# Tuning a nanobody against a phage minor tail protein

The target is a minor tail protein, or possibly one domain of it, from an unclassified Caudoviricetes phage. The site is a loop flanked by helices and a strand.

Target sequence: MRQYARGYLAFCVKVGSHFKELLEEKGALREYNAETGADLGYLEAGSYGNQELFITTYCESAEPLEPKPVDVADFTEERMAVWRGQIQRFLRQAEIPPVNAIGFRIIADLDN

Starting nanobody, the binder: EVQLVESGGGLVQAGGSLRLSCVASGIDFDTEMMAWYRQPPGNERDWVATIKGDKTDYADSVKGRFTVSRDNAKNTLYLQMNSLEPEDTATYYCWDLPTFIWGQGTLVTVSS

Backbone model:
């Protein structure tokens, strides 16, 4: 079995993985971004056979042995409030219940 | 003004049952999407169940054991919890999708 690994720092919320079709194939995320000017994305991450789905605003990644610097001054309260509002509005419009709180997470991804 | 007040938590032995209540005010109770969440000690808040109209959905970990329901005359959301396991120990919150308002929570402790 071949593995790869990637770490993420993301401002995000976890949602049920069954919503992937709505986000990607049905274009709900693309339509929201076009309507509002937001730049929401999604991230699938997990391990072999077990994937979690996140809706993201800020999202940065790094591969093993390639640490990336992060300037915490870029994460102002004003910017985070905008990001939170964008995610909340999207969840309301798409009627997607969040699994956890909206906020920053470090996410590990293997075998993807 | 939106208010959500949970009650019905307590100490129960594994295999037992509890019914939680959430009294809501200031929302369009009959039509809004509402949910139950729980926060186990030392962990993030996690989705349990959703109800909108007659449609319900459940997290895999509680399917077949928990039932969400509502009484529109009393503006009350219920969570019937059967076959409780120690892993169900958490503070349980009711939640309203359009407003993102949380209640104060009610503690459920399941002893082995």
């Amino acid at each position: 079995m071949r593995q790869y690994a990637r770490g993420y720092l993301a401002f995000c919320v976890k949602v049920g993985s069954h919503f992937k079709e709505l986000l990607e194939e049905k274009g709900a995320l693309r339509e929201y971004n076009a309507e509002t000017g937001a730049d929401l994305g999604y991230l699938e991450a997990g391990s072999y056979g077990n994937q979690e789905l996140f809706i993201t605003t800020y999202c940065e990644s790094a591969e093993p042995l390639e640490p990336k610097p992060v300037d915490v001054a870029d994460f102002t309260e004003e910017r985070m409030a905008v990001w939170r509002g964008q995610i909340q509005r999207f969840l309301r419009q798409a009627e997607i219940p969040p699994v956890n709180a909206i906020g920053f997470r470090i996410i590990a991804d293997l075998d993807n | 003004e939106v208010q959500l007040v949970e009650s019905g938590g307590g100490l129960v032995q594994a295999g037992g049952s509890l019914r939680l209540s959430c009294v809501a005010s200031g929302i369009d109770f009959d039509t809004e999407m509402m949910a139950w969440y729980r926060q186990p000690p030392g962990n993030e808040r996690d989705w349990v169940a959703t109800i909108k109209g007659d449609k319900t959905d459940y997290a895999d970990s509680v399917k077949g054991r928990f039932t969400v329901s509502r009484d529109n005359a009393k503006n009350t959301l219920y969570l019937q919890m059967n076959s409780l396991e120690p892993e169900d120990t958490a503070t349980y919150y009711c939640w309203d999708l359009p407003t993102f308002i949380w209640g104060q929570g009610t503690l459920v402790t399941v002893s082995s």

Numbering runs sequentially along each chain, with no antibody scheme. Every structure here is computed, and every effect reflects how a predicted interface scores rather than a measurement.

The binder's framework starts against the loop: Tyr37 hydrogen-bonds to the backbone of target Pro98, and Trp47 makes a backbone hydrogen bond with target Val99. Binder Glu44 and Lys52 form salt bridges with target Arg105 and Glu95, respectively.

Each candidate mutates the incumbent, the best design so far, and is compared with it. Mutations always refer to the binder.

## T50S, D57E, W95D and P98A

Problem: In CDR2, binder Thr50 and Asp57 graze target Pro97 and His18, respectively. In CDR3, Trp95 rests on target Pro98, and binder Pro98 hydrogen-bonds through its backbone to target Arg92. What happens when all four change?

Solution: The candidate scores far below the starting design and has no reliable placement. Replacing an aromatic ring with a charge beside the target's nonpolar proline is one plausible cause.

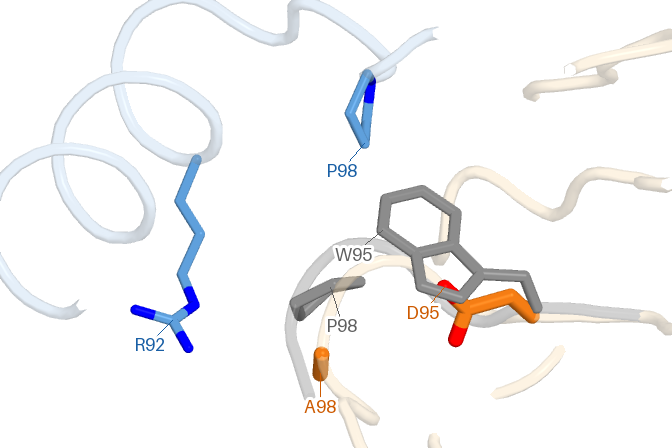
P98A and W95D overlaid on the earlier pose near target Arg92 and Pro98, with old side chains gray, new ones orange and target residues blue. Dashes in these pictures mark polar contacts in a single prediction; the description keeps to bonds found in a majority of the models.

## D28N, M33L, M34L and F100W

Problem: In CDR1, binder Asp28 and Met34 make no lasting contact, and Met33 brushes target Glu95. CDR3's Phe100 lies against target Gln88, Leu91 and Arg92. How does this set fare?

Solution: It is predicted to bind more tightly and becomes the incumbent. Trp100 keeps the helix contacts and also reaches target Pro98. Binder Asp57 gains a hydrogen bond to target His18 and Leu97 meets target Arg92, while Tyr37 loses target Val99. The larger ring may bridge helix and loop, though it is not tested alone.

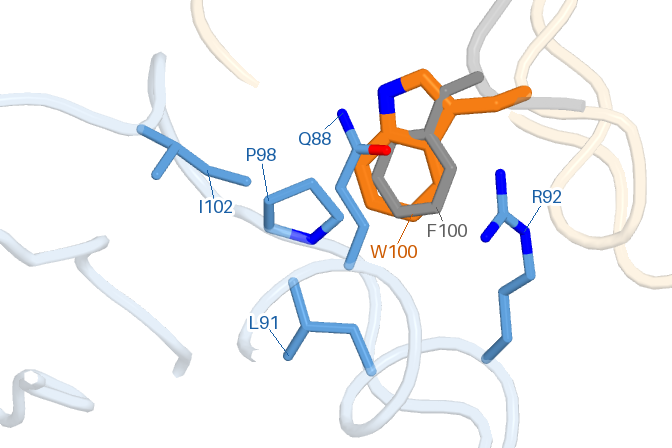
F100W with target Gln88, Leu91, Arg92, Pro98 and Ile102.

## L97W and W100M

Problem: Binder Leu97 sits in CDR3 against target Arg92 and Glu95, while Trp100 spans helix and loop. What if the tryptophan sits at 97 instead?

Solution: The pair is expected to hurt badly, and the pose becomes uncertain. Flexible methionine probably cannot replace a broad ring, and Trp97 may crowd the site.

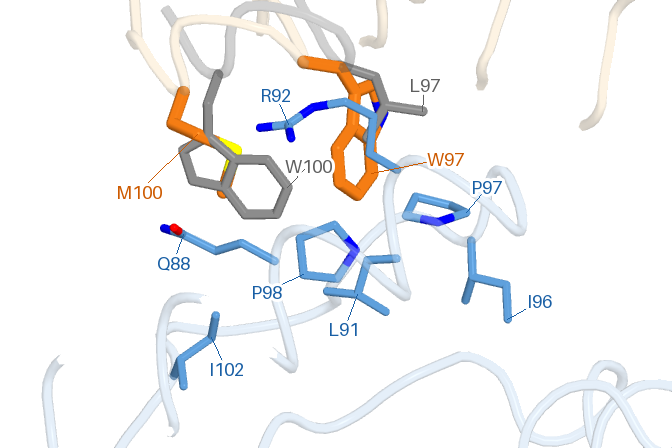
L97W and W100M near target Leu91, Arg92, Pro97 and Pro98.

## L33M and W100F

Problem: Binder Leu33 skims target Glu95, and Trp100 covers the helix and target Pro98. What does restoring both original residues do?

Solution: The score falls far below the incumbent's. Met33 meets target Pro97, but Phe100 misses target Pro98 and binder Leu97 loses target Arg92. This supports the inference that tryptophan's reach matters.

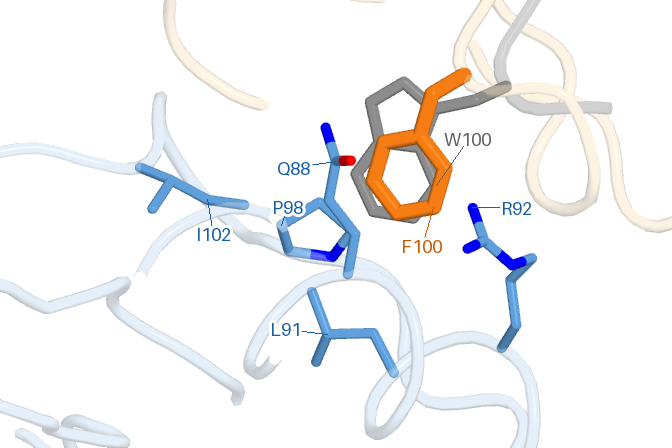
W100F beside target Gln88, Leu91, Arg92 and Pro98.

## D57E and W95F

Problem: Binder Asp57 hydrogen-bonds to target His18, and Trp95 leans on target Pro98. What comes of a longer acid and a smaller ring?

Solution: This candidate scores above the incumbent and replaces it. Both contacts persist, and binder Trp100 now touches target Ile102. The smaller ring may let its neighbor settle in, but either mutation could be responsible.

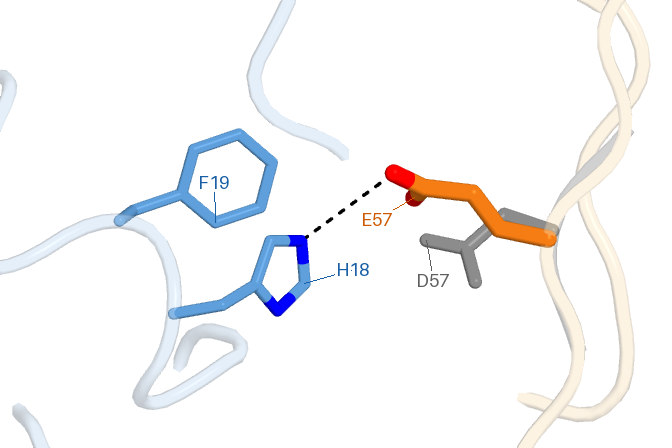
D57E near target His18 and Phe19.

## L33P, K52Q, L97F and P98I

Problem: Binder Leu33, Lys52 and Leu97 all contact target Glu95, with Lys52 supplying the salt bridge. Binder Pro98 just reaches target Arg92. What does remodelling this cluster do?

Solution: Predicted binding is much weaker, with no dependable pose. Glutamine removes the charge pairing, and adding one proline while removing another may distort the CDRs.

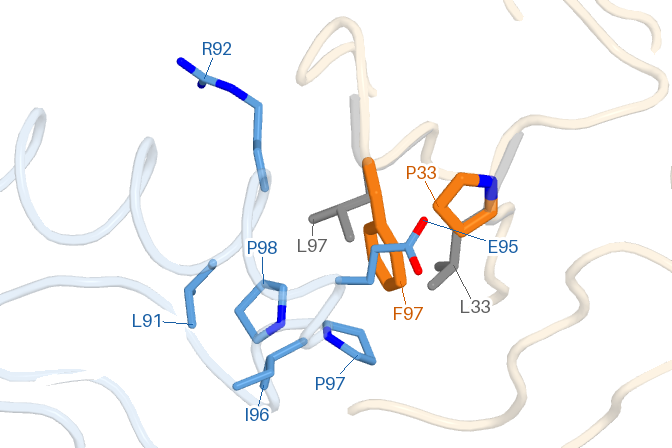
L97F and L33P overlaid on the earlier pose near target Arg92, Glu95 and Pro97.

## E57N and W100V

Problem: Binder Glu57 hydrogen-bonds to target His18, and Trp100 fills the space between the helix and target Pro98 and Ile102. How do shorter side chains compare?

Solution: They score far below the incumbent, and the binder's position is unresolved. Valine is probably too small to span that nonpolar surface, and Asn57 may add to the loss.

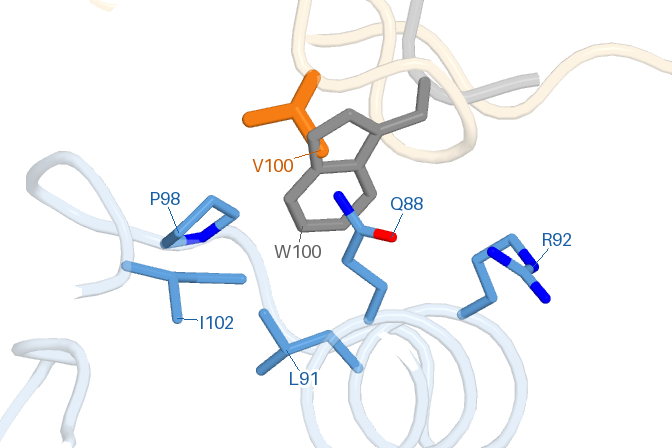
W100V with target Gln88, Leu91, Arg92, Pro98 and Ile102.

## T50K and F95K

Problem: Binder Thr50 lightly touches target Pro97, and Phe95 lies on target Pro98. What do lysines do here?

Solution: They are expected to hurt severely, and no convincing pose emerges. Prolines offer no countercharge, so burying lysine against them is likely costly.

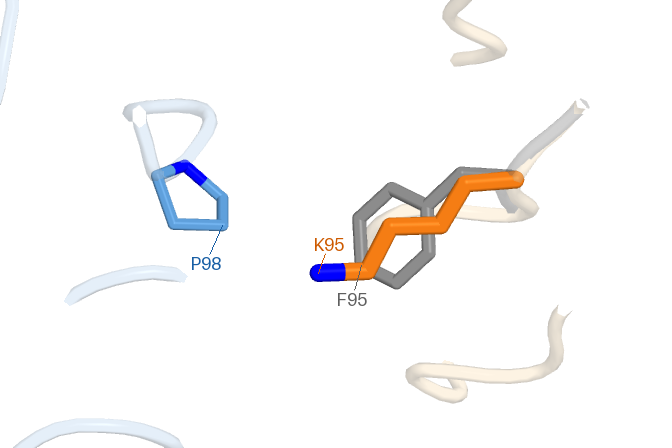
F95K overlaid on the earlier pose beside target Pro98.

## K52Y and E57Q

Problem: Binder Lys52 pairs with target Glu95, and Glu57 with target His18. What happens with neutral partners?

Solution: The candidate is predicted to bind far more weakly. Tyr52 hydrogen-bonds to target Glu95, Gln57 only brushes target His18, and binder Leu97 trades target Arg92 for Pro97. A neutral hydrogen bond may be a poor substitute for the salt bridge.

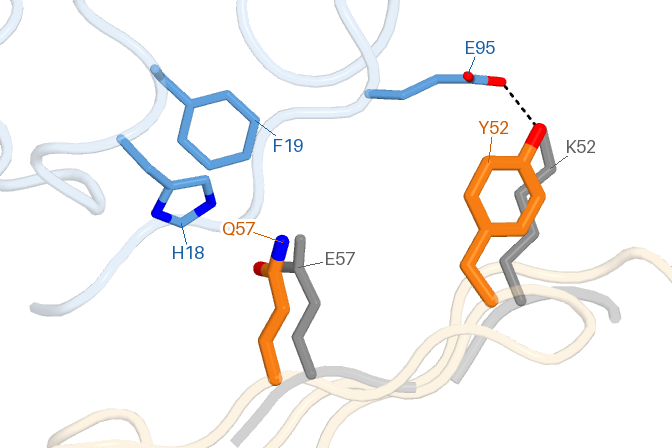
K52Y and E57Q with target His18, Phe19 and Glu95.

## L33T and T50V

Problem: Binder Leu33 rests against target Glu95, and Thr50 grazes target Pro97. What if the first becomes polar and the second nonpolar?

Solution: The result scores below the incumbent. Binder Val50 and Leu97 gain contact with target Pro97, but Thr33 and Lys52 sit more loosely on target Glu95, and Leu97 leaves target Arg92. Those losses seem to outweigh the gains.

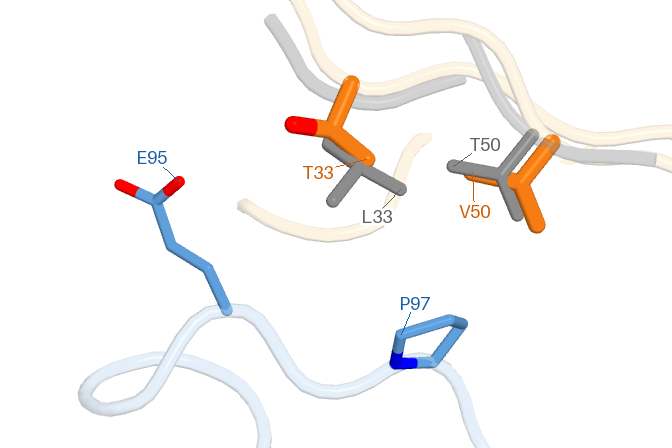
L33T and T50V near target Glu95 and Pro97.

## K52N, F95K, L97I and P98I

Problem: Binder Lys52 pairs with target Glu95, Phe95 covers target Pro98, and Leu97 and Pro98 border target Arg92. What follows from replacing them together?

Solution: Much weaker binding is predicted, without a trustworthy pose. Losing the salt bridge or placing a charge against proline could each explain it.

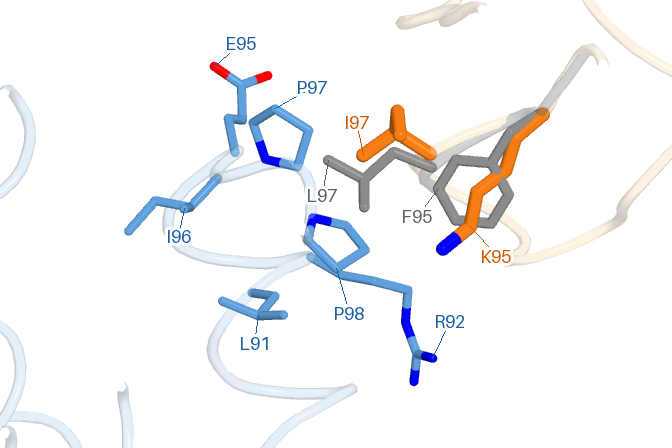
L97I and F95K overlaid on the earlier pose near target Arg92, Glu95 and Pro98.

## P98A and W100L

Problem: Binder Pro98 skims target Arg92, and Trp100 stretches from target Gln88 to Ile102. How do alanine and leucine fare?

Solution: They land far below the incumbent. Ala98 still skims target Arg92, but Leu100 retains only target Gln88. Binder Glu44 gains a hydrogen bond to target Asn100, while Trp47 loses its hold on target Val99. Removing the large ring appears to loosen the wider interface.

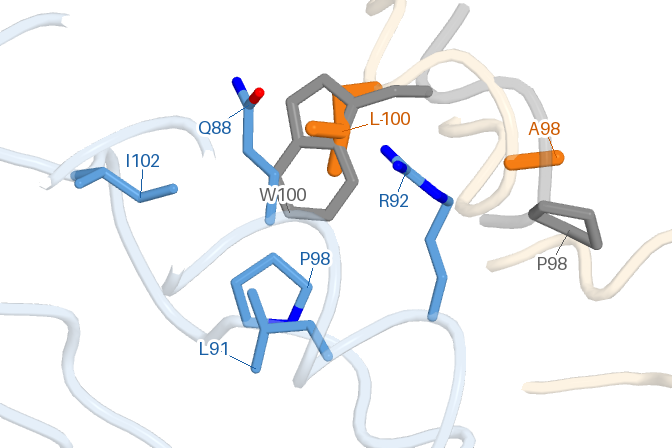
W100L and P98A near target Gln88, Leu91, Arg92 and Pro98.

## L33M and E57A

Problem: Binder Leu33 contacts target Glu95, and Glu57 hydrogen-bonds to target His18. What do methionine and alanine change?

Solution: Together they are expected to hurt. Met33 keeps its contact, whereas Ala57 has none that lasts, making the lost polar group the likelier cause.

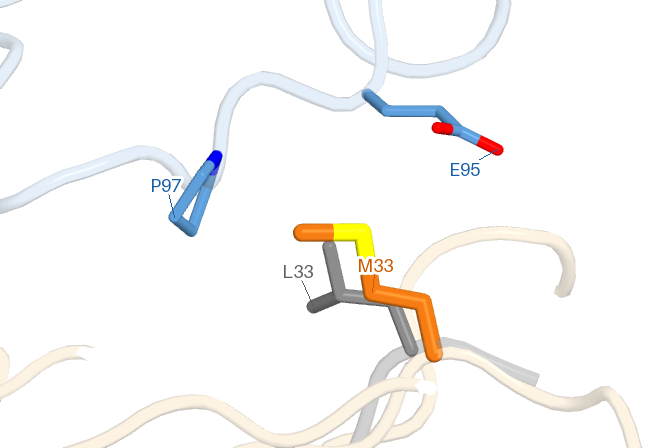
L33M beside target Glu95 and Pro97.

## K52S, F95S, L97A and W100Y

Problem: Binder Lys52, Phe95, Leu97 and Trp100 together cover the helix and the loop around target Glu95 and Pro98. What happens when all four shrink?

Solution: The candidate scores far below the incumbent, and the binder shifts. Ser52 hydrogen-bonds to target Glu95, Ser95 loses contact, Ala97 grazes the target's prolines, and Tyr100 moves onto the loop. New salt bridges join binder Glu32 and Lys55 to target Arg92 and Glu95, but apparently cannot offset losses that include the Glu44 and Trp47 framework contacts.

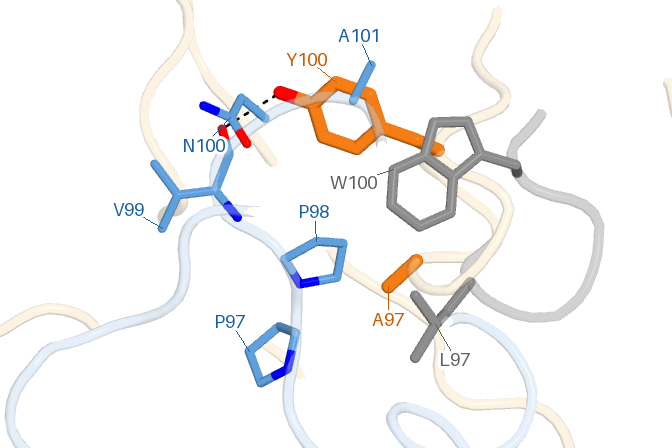
W100Y and L97A near target Pro97 through Ala101, with the old binder overlaid on the new pose.

## L34M and E57V

Problem: Binder Leu34 has no lasting target contact, while Glu57 bonds to target His18. What do these nonpolar replacements do?

Solution: The design is predicted to bind more weakly. Met34 stays out of the interface and Val57 only brushes target His18, again suggesting that an acid suits position 57.

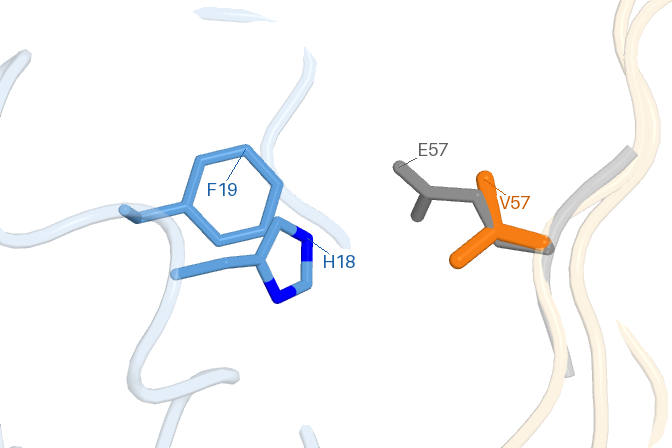
E57V near target His18 and Phe19.

## T50D and T99A

Problem: Binder Thr50 grazes target Pro97, and CDR3's Thr99 makes no consistent contact. What happens when both threonines go?

Solution: The candidate scores above the incumbent and takes over. Asp50 still grazes target Pro97, Ala99 just reaches target Arg92, and binder Leu97 adds target Ile96 and Pro97. However, binder Leu33 leaves target Glu95, and Glu57 loses its hydrogen bond to target His18. The mutated residues' own contacts do not explain the gain, so it may be indirect.

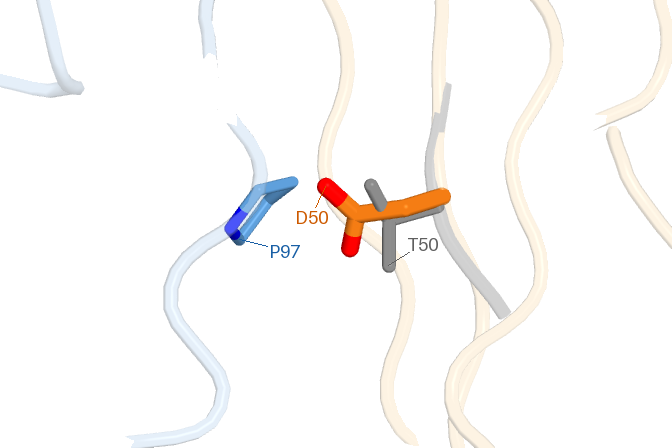
T50D beside target Pro97.

## What this target wants

The best design carries D28N, M33L, M34L, T50D, D57E, W95F, T99A and F100W. It scores far above the start, with a confidently predicted interface.

Final sequence: EVQLVESGGGLVQAGGSLRLSCVASGINFDTELLAWYRQPPGNERDWVADIKGDKTEYADSVKGRFTVSRDNAKNTLYLQMNSLEPEDTATYYCFDLPAWIWGQGTLVTVSS

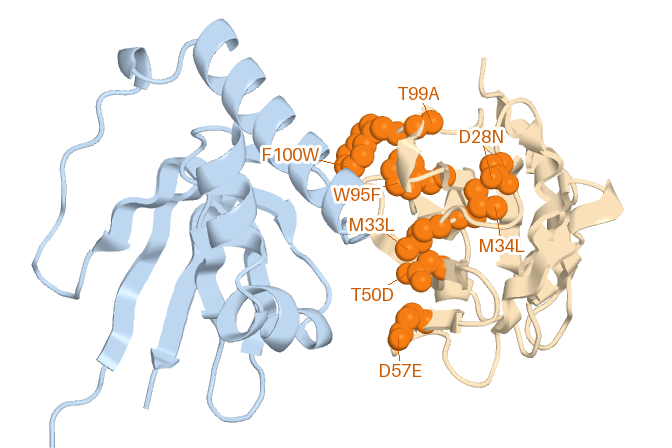
The final complex, with the target pale blue, the binder pale orange and side chains that differ from the start as orange spheres.

The predictions favor tryptophan at binder position 100, spanning target Gln88, Leu91, Arg92, Pro98 and Ile102. They also favor leucine at 97 along target Arg92 and the loop, proline at 98, an aromatic ring at 95, and lysine at 52 opposite target Glu95. Binder Tyr37 and Trp47 hold the loop's backbone, while Glu44 pairs with target Arg105. An acid is preferred at 57, although its bond to target His18 is absent from the final model.

The predictions argue against shrinking position 100, charging 95 or neutralizing 52, and against trading the framework's grip on the loop for new contacts elsewhere. Because mutations always come in groups, each of these preferences remains an inference.